# Substitutions in a nanobody designed against Hymenobacter ClpC

The target is the ATP-dependent Clp protease ATP-binding subunit ClpC from Hymenobacter.

Target sequence: MFSFFRKKRPTPLVFSSGLLQVISTSRIEALRLDNDFVAVPHVVLAMLREEDTTVVPALEQLLVSPLLFEYRLASEVAGIRLTNKRPSPTARLPLTIELEDMIRQSYEVAALLEAPEVEALHVLLPMLRQTDSTAALAASEFGLTHNVLVEWLRREGA

Starting nanobody (VHH), numbered sequentially along the chain: QVQLQESGGGLVQAGGSLRLSCAASGSNLKLDPMGWYRQAPGKQRELVAVIHEKETFYADSVKGRFTISRDNAKNTVYLQMDSLRPEDTAVYYCNAKPSSRDGRIYWGQGTQVTVSS

Predicted starting complex, target first:
């Protein structure tokens, strides 16, 4: 083995299969709510719909009234359209700037936590950290904040 | 096809009470959940209260002062607002979802509530 390869750069992180499914389902949630974009509420709804194993135990234990929380998120976006044109069922939908930022931060969070892949949990954490966002405000109304989630994760040994 | 109409808004002095109603028409669909939102000038629309089956949820700012209830036979949701404050001044909107899986959420046109000091 050649010793001049003593420092190996980290392998780029990829989305887990669970997170890929959440992202795919978030588009379906957007279309169901008659939206022509994907936003943070759609991704959280998708986490719940897919029963994502990295976040659903936390959401179900920490939220006050999880079913009403889903309705609260859906109510935030339902029927809002950026254009007058109904999107094709197969077209990709644009992401909001806020969601793009959360996805970008998810790679940093996964790397900080030394995770092998980016999971839905790593997207949820920065979503809650952005406390003035609609999704973080909705979550805090139902008892879930960034601090509450971090403490829960510490207890669970994640 | 479902139309929601709010009523019961108006002008009231601080400490007073109002009862809002939101009646659904245009369908026999069971509506569950149903909720109340409000929007003050220059602010984002915020949750006030929501009801689904036997469960209710209230924003912290209204807990203990507001009570959501509904009459399933009339497809009507109510918001009893007591101990009103000037900060409660807003347009109040109801929304509702059919209990079926179509996912569509219907919104009312809103009713103005103004609380004077």
């Amino acid at each position: 083995m050649f010793s001049f390869f003593r420092k190996k750069r980290p392998t780029p992180l990829v989305f887990s299969s669970g997170l890929l499914q959440v992202i795919s389902t978030s588009r379906i949630e957007a279309l169901r709510l008659d939206n022509d974009f994907v936003a943070v509420p759609h991704v959280v709804l998708a986490m719940l719909r897919e029963e994502d194993t990295t976040v659903v135990p936390a959401l179900e234990q920490l939220l006050v009234s999880p079913l009403l929380f889903e309705y609260r998120l859906a109510s935030e976006v339902a029927g809002i359209r950026l254009t007058n044109k109904r999107p094709s069922p197969t077209a990709r939908l644009p992401l909001t700037i806020e969601l793009e930022d959360m996805i970008r931060q998810s790679y940093e969070v996964a790397a900080l936590l030394e995770a092998p892949e980016v999971e839905a949990l790593h997207v949820l954490l920065p979503m809650l950290r952005q406390t003035d966002s609609t999704a973080a405000l909705a979550a805090s109304e139902f008892g879930l904040t960034h601090n509450v989630l971090v403490e829960w994760l510490r207890r669970e040994g994640a | 096809q479902v139309q929601l109409q709010e009523s019961g808004g108006g002008l009231v002095q601080a400490g007073g009470s109002l009862r809002l109603s939101c009646a659904a028409s245009g369908s026999n669909l069971k509506l569950d959940p149903m909720g109340w939102y409000r929007q003050a000038p220059g602010k984002q629309r915020e949750l006030v209260a929501v009801i689904h089956e036997k469960e209710t949820f209230y924003a912290d700012s209204v807990k203990g002062r507001f009570t959501i209830s509904r009459d399933n036979a009339k497809n009507t949701v109510y918001l009893q607002m007591d101990s009103l404050r000037p900060e409660d001044t807003a347009v109040y909107y109801c929304n509702a979802k059919p209990s079926s899986r179509d996912g569509r959420i219907y919104w009312g046109q809103g009713t103005q509530v103004t609380v004077s000091s």

All structures, and every gain, loss or absence of change described here, are computational predictions rather than measurements.

## 1. Phe57Tyr

The Phe57Tyr mutant ranks lower than the starting design. The binder's Phe57, in CDR2, rests against target Glu141 and Phe142. Tyrosine adds only a hydroxyl, which may fit poorly here, but the mutant yields no reliable pose in which to examine it. Phe57 stays.

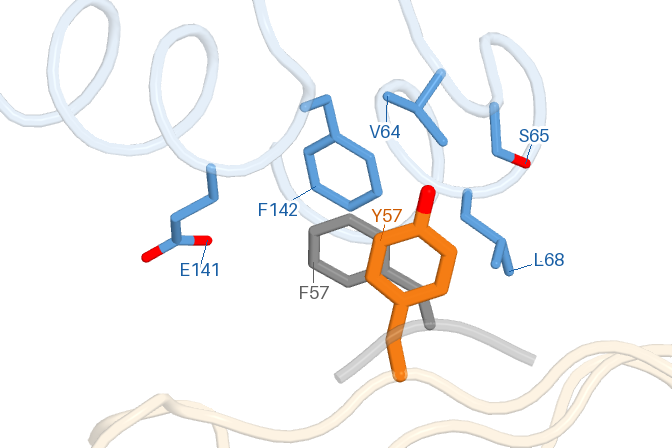
Phe57Tyr near target Leu68, Glu141 and Phe142, with the old side chain in gray, the new one in orange and target residues in blue. These views use one predicted model apiece and draw its polar contacts as dashes; the discussion ignores those that don't recur across predictions.

## 2. Lys97Tyr

Lys97Tyr, in CDR3, is computed to be strongly favorable. The lysine lies against target Tyr71 alone, whereas the tyrosine packs against Glu70, Tyr71 and Ala74 and hydrogen-bonds to Arg32 and Glu70. A broad ring with a polar tip appears well matched to this helical surface and its charged rim. Although binder Asn95 and Ala96 lose backbone hydrogen bonds to target Tyr71, the mutant becomes the running best.

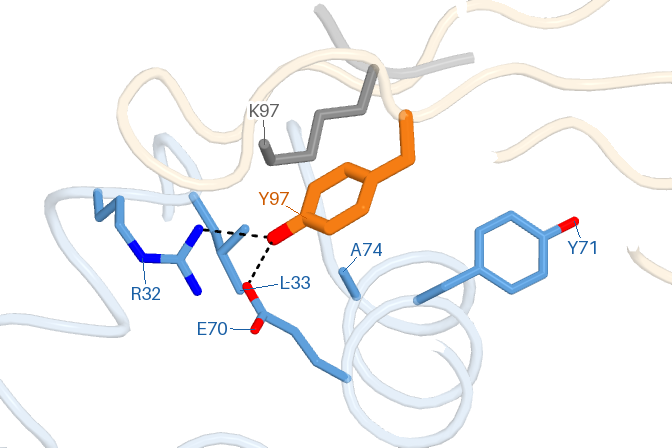
Lys97Tyr with target Arg32, Glu70, Tyr71 and Ala74.

## 3. Phe57Tyr and Tyr97Phe

Combining Phe57Tyr with Tyr97Phe gives a mutant that ranks far lower than the running best. Phe97 still lies against target Arg32, Glu70 and Tyr71, but lacks the hydroxyl's two hydrogen bonds and no longer reaches Ala74. Tyr57 gains hydrogen bonds to target Arg72 and Glu141, while binder Asn95 loses its bond to target Ser75. Removing the hydroxyl at 97 is plausibly costly, but Phe57Tyr is unfavorable by itself in mutant 1, so the loss cannot be apportioned. Neither is kept.

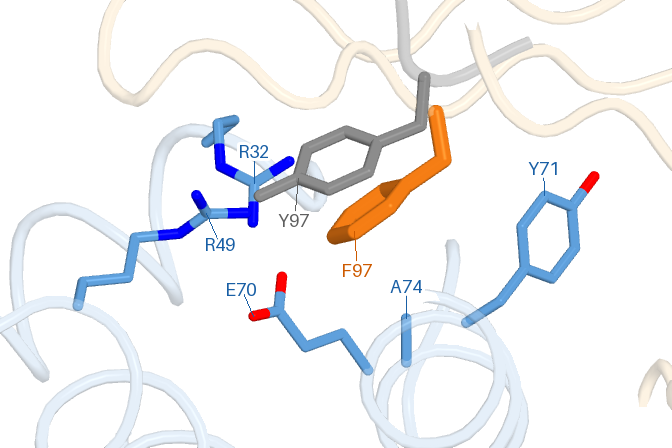
Tyr97Phe with target Arg32, Glu70 and Tyr71, the old binder superposed on the new pose.

## 4. Phe57His and Ile105Val

Together, Phe57His and Ile105Val are computed to be favorable. His57 keeps the contacts with target Glu141 and Phe142, and Val105, in CDR3, covers target Ala74, Ser75 and Ala78 as isoleucine does. Binder Trp107, in the framework, gains a contact with target Ser75. Slightly smaller side chains may seat more easily, though neither substitution can be credited individually. Both enter the running best.

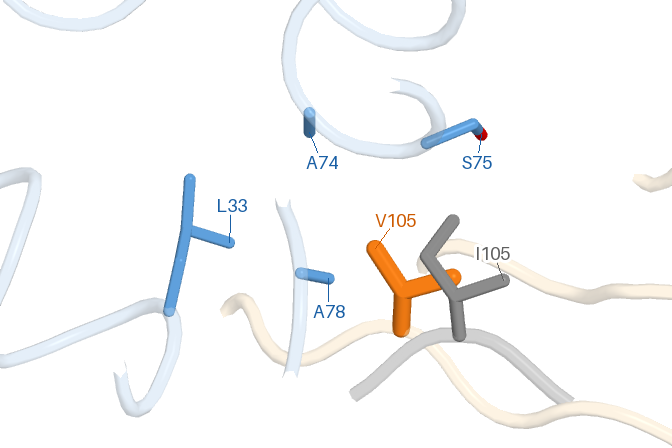
Ile105Val with target Leu33, Ala74, Ser75 and Ala78.

## 5. Pro33Ile

Pro33Ile leaves the ranking essentially unchanged. The CDR1 proline sits on target Leu67, Leu68 and Tyr71, and isoleucine, also nonpolar, retains Leu67 and Tyr71. Elsewhere, binder His57 gains a hydrogen bond to the backbone of target Glu141, and binder Gly103 loses its backbone bond to target Arg32. These exchanges seem to balance, and Pro33 is retained.

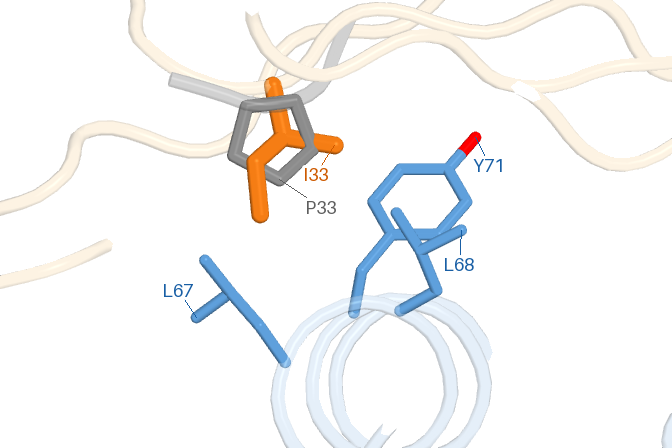
Pro33Ile with target Leu67, Leu68 and Tyr71.

## 6. Val50Phe and Asp102Trp

The mutant carrying Val50Phe and Asp102Trp ranks far lower. In the running best, Val50 of CDR2 fits against target Leu68 and Tyr71, and Asp102 of CDR3 only grazes target Arg32. Both substitutions add considerable bulk, and crowding at position 50 is a reasonable suspicion. With no dependable pose and two simultaneous changes, the cause remains open. Both are discarded.

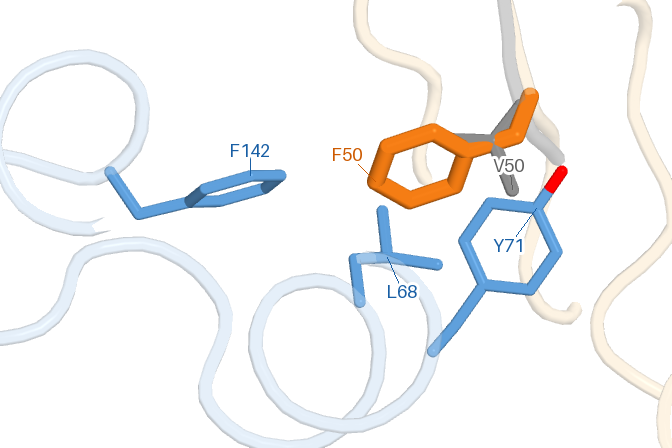
Val50Phe, superposed on the earlier design's pose, with target Leu68, Tyr71 and Phe142.

## 7. His57Ile

His57Ile is computed to be unfavorable. Histidine contacts both Glu141 and Phe142 of the target, whereas isoleucine reaches only Phe142, although binder His52 picks up a contact with target Leu68. A branched hydrocarbon may suit this partly polar site less well than a compact, flat ring. His57 remains.

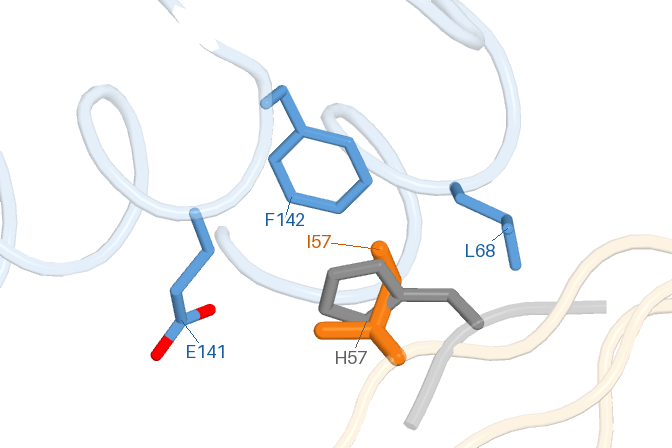
His57Ile with target Leu68, Glu141 and Phe142.

## 8. Ser99Val

With Ser99Val, the design ranks about level with the running best. The CDR3 serine just brushes target Leu67 and Glu70, while valine packs against Leu67. This hydrophobic contact is apparently too peripheral to matter, and the substitution is not adopted.

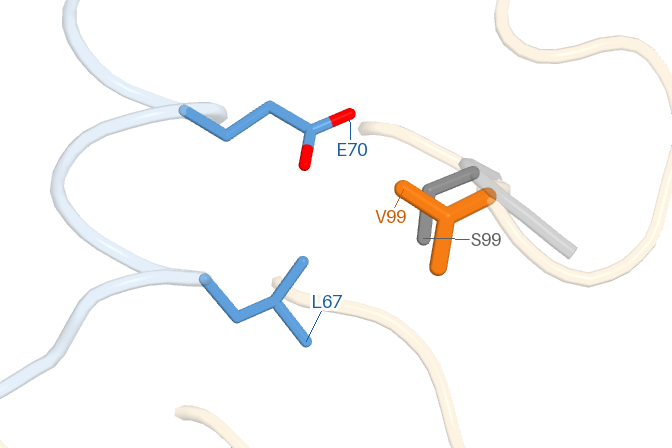
Ser99Val with target Leu67 and Glu70.

## 9. Gly103Ser

Gly103Ser ranks far lower. The backbone of this CDR3 glycine hydrogen-bonds to target Arg32, which serine scarcely contacts. The pose shifts, bringing binder Arg101 and Arg104 close to the like charges of target Arg49 and Arg86, respectively, and separating binder Pro33 from target Leu67 and Leu68. Mutant 5 loses the same hydrogen bond without penalty, so the likelier explanation is that the loop needs a conformation accessible to glycine. Gly103 is kept.

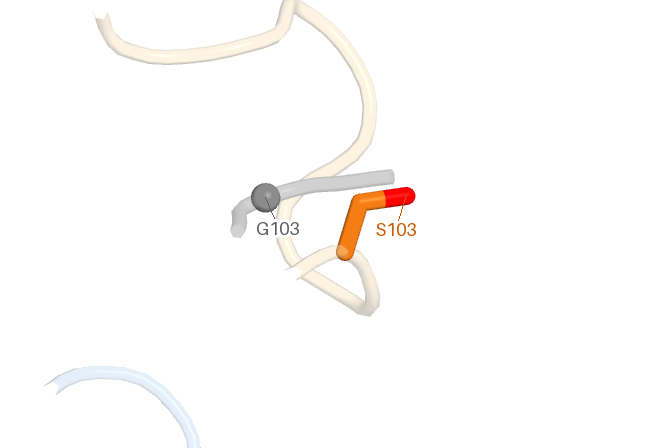
Gly103Ser, with the old binder superposed on the new pose and no target residue near enough to be drawn.

## 10. Tyr97Arg

Tyr97Arg is computed to be strongly unfavorable. It removes the ring that lies on target Glu70, Tyr71 and Ala74, along with the hydroxyl bonded to Arg32 and Glu70. Arginine could in principle pair with target Glu70, but would also bring positive charge near Arg32 and Arg49. No reliable pose emerges to test this reading, and Tyr97 stays.

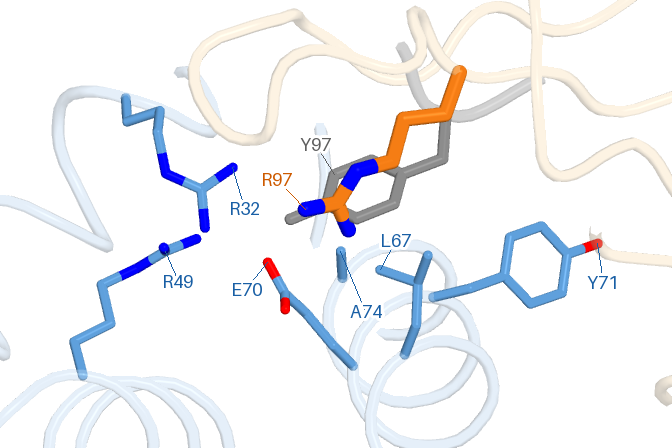
Tyr97Arg, superposed on the earlier design's pose, with target Arg32, Arg49, Glu70 and Tyr71.

## 11. His57Tyr and Ser99Arg

Introducing His57Tyr and Ser99Arg together ranks the design far lower. Tyr57 hydrogen-bonds to target Arg72 and Glu141, and Arg99 lies against target Leu67. At the center, however, binder Asn95 loses its hydrogen bond to target Ser75, and binder Tyr97 its bond to target Glu70. The Asn95 bond also disappears in mutant 3, suggesting that tyrosine at 57 gains its contacts at the center's expense, though Arg99 may contribute. Neither is carried forward.

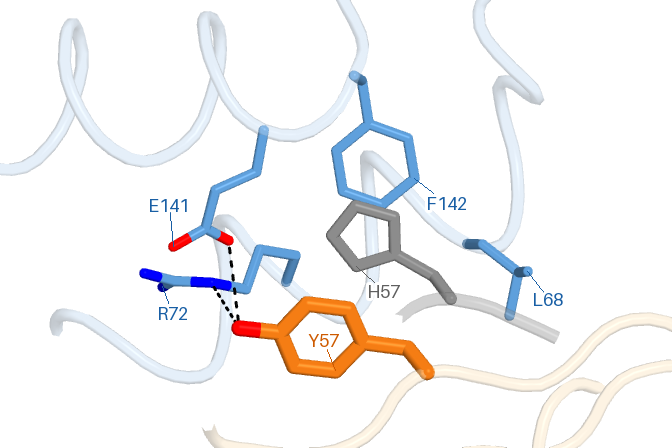
His57Tyr with target Arg72, Glu141 and Phe142.

## 12. Val105Asn

The Val105Asn mutant falls far lower in rank. The binder's valine covers the small side chains of target Ala74, Ser75 and Ala78. Asparagine is similar in size but polar, and the alanine methyl groups offer its amide no partner. This mismatch is an inference, since the complex cannot be modelled with confidence. Val105 is retained.

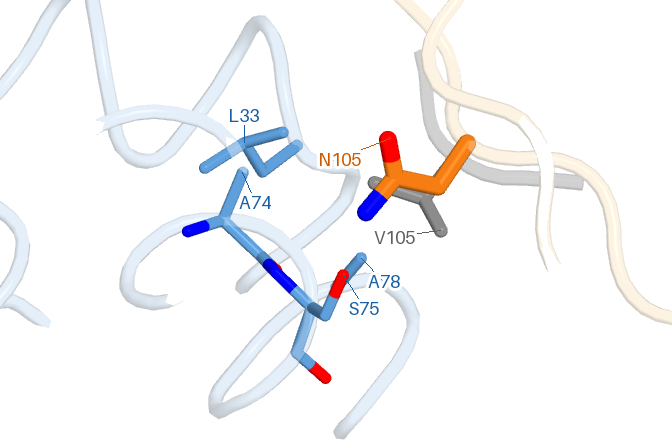
Val105Asn, superposed on the earlier design's pose, with target Ala74, Ser75 and Ala78.

## 13. Asn95Lys

Asn95Lys is computed to be highly unfavorable. Asn95, at the base of CDR3, hydrogen-bonds to target Tyr71 and Ser75 and packs against Tyr71. A longer, charged side chain probably cannot reproduce this short-range arrangement, and the mutant's placement on the target is uncertain. The asparagine stays.

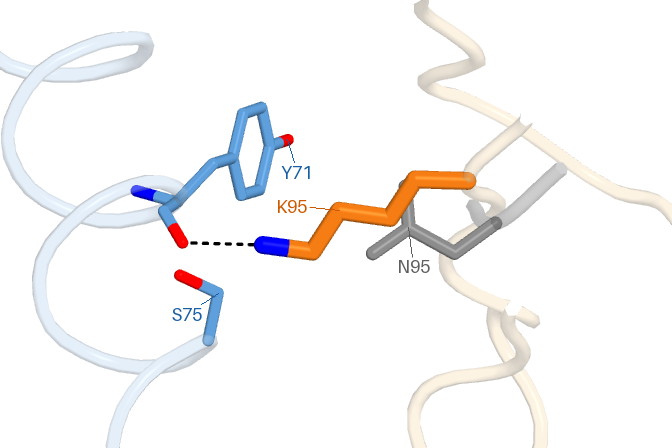
Asn95Lys with target Tyr71 and Ser75.

## 14. Pro33Val

Pro33Val is computed to be roughly neutral. Like isoleucine, valine keeps the contacts with target Leu67 and Tyr71 and gives up Leu68, and binder His57 again bonds to the backbone of target Glu141. The position seems to accept several modest nonpolar side chains. The running best keeps proline.

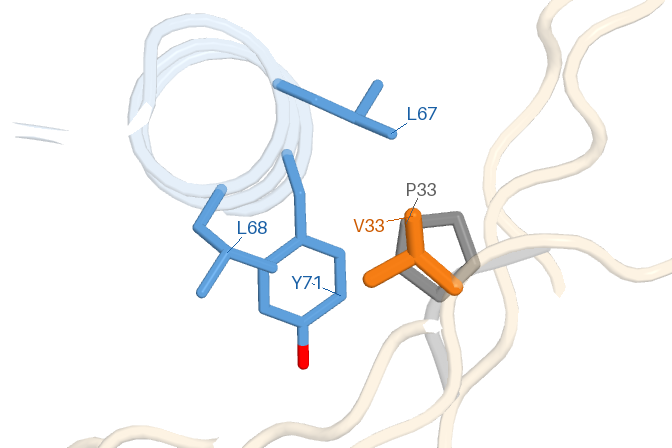
Pro33Val with target Leu67, Leu68 and Tyr71.

## 15. Tyr97Leu

Tyr97Leu ranks far lower than the running best. Leucine is hydrophobic but has neither the flat face that tyrosine presents to target Tyr71 and Ala74 nor a hydroxyl for Arg32 and Glu70. The mutant has no trustworthy pose, which suggests that hydrophobicity alone is insufficient here. It is set aside.

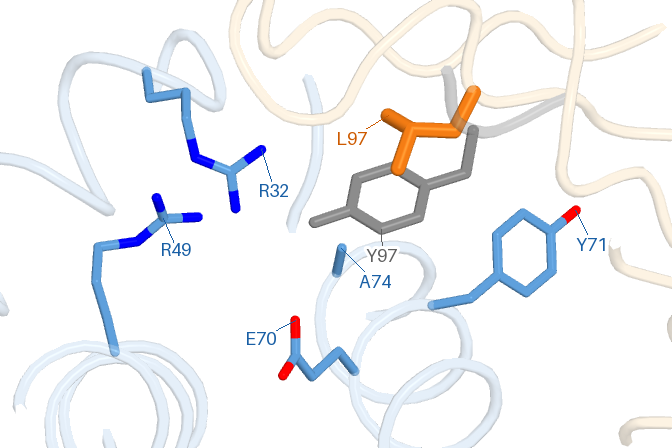
Tyr97Leu, superposed on the earlier design's pose, with target Arg32, Glu70, Tyr71 and Ala74.

## 16. Tyr97Asp

The computed effect of Tyr97Asp is strongly unfavorable. Aspartate might complement target Arg32, but it is short, gives up the ring's packing and could repel target Glu70. Again, no reliable pose is obtained. The binder keeps Tyr97, whose combination of ring and hydroxyl none of the tested replacements supplies.

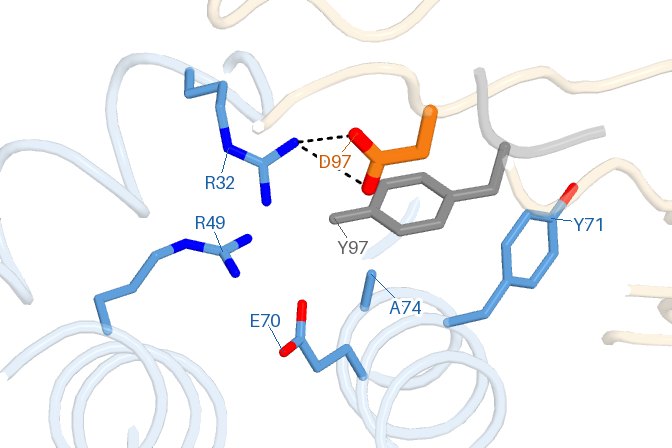
Tyr97Asp, superposed on the earlier design's pose, with target Arg32, Arg49, Glu70 and Tyr71.

## 17. Pro98Asp

Pro98Asp, in CDR3, ranks higher. The proline has no persistent target contact, and the aspartate only skims target Arg32. Its neighbors change more: binder Tyr97 and the backbones of Ser99 and Ser100 all gain hydrogen bonds to target Arg49, while binder Glu55 loses one to target Ser65. Removing proline may free the loop to approach Arg49, and a negative charge may help near the two arginines. This mutant becomes the running best.

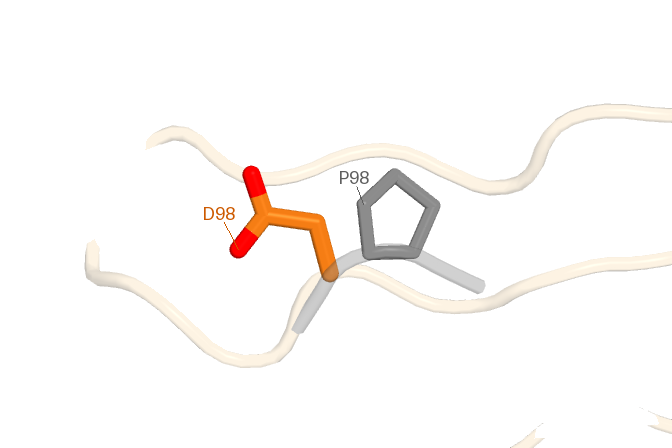
Pro98Asp, with no target residue near enough to be drawn.

## 18. Ser100Ala

Ser100Ala makes no appreciable difference to the ranking. This CDR3 residue hydrogen-bonds to target Arg49 through its backbone, and alanine preserves the bond. The serine hydroxyl therefore appears dispensable, but its removal brings no advantage and Ser100 stays.

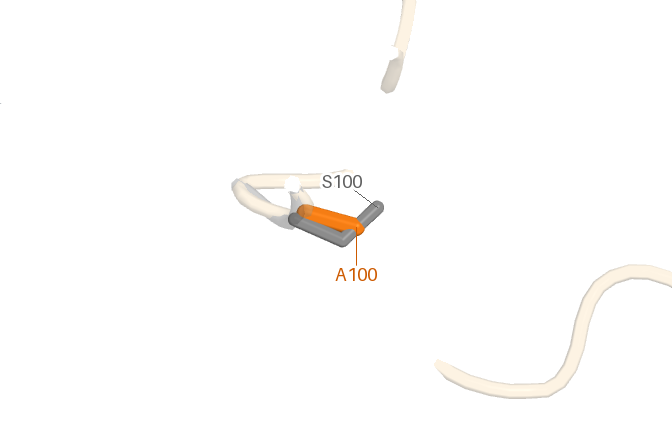
Ser100Ala, with no target residue near enough to be drawn.

## The best design and the target's preferences

The best design overall is mutant 17, carrying Phe57His, Lys97Tyr, Pro98Asp and Ile105Val. It ranks far higher than the starting design, and its interface is predicted with confidence.

Final sequence: QVQLQESGGGLVQAGGSLRLSCAASGSNLKLDPMGWYRQAPGKQRELVAVIHEKETHYADSVKGRFTISRDNAKNTVYLQMDSLRPEDTAVYYCNAYDSSRDGRVYWGQGTQVTVSS

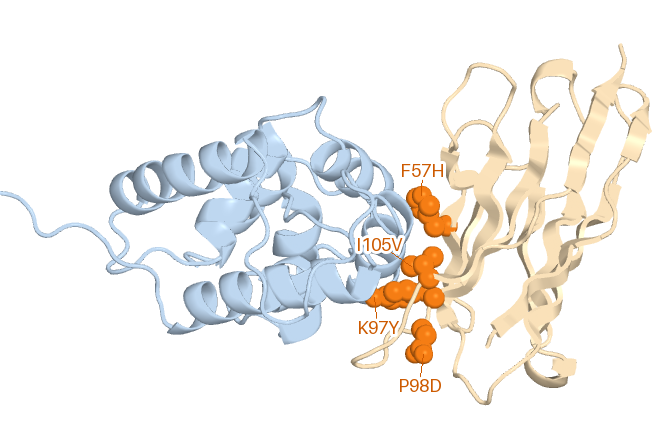
The final complex, with the target in pale blue, the binder in pale orange and side chains that differ from the start as orange spheres.

The predictions favor a binder centered on the target helix bearing Leu67, Leu68, Glu70, Tyr71, Ala74 and Ser75. Binder position 97 does best as tyrosine, its ring on this helix and its hydroxyl among target Arg32, Arg49 and Glu70. Beside it, the models favor a short amide at 95 for target Tyr71 and Ser75, and a small hydrophobic residue at 105 for Ala74 and Ala78. Binder Pro33, Val50 and His52 cover the target's leucines, while framework Tyr37 and Trp107 rest on target Ser75.

At the edges, the predictions favor histidine or phenylalanine at binder position 57, against target Phe142, and a CDR3 with Asp98 and Gly103 that offers its backbone to the target's arginines. Modest substitutions at 33, 99 and 100 are tolerated without gain. The changes to avoid in the binder are tyrosine or isoleucine at 57, lysine at 95, a nonaromatic residue at 97, serine at 103, asparagine at 105, and large aromatics at 50 and 102 together.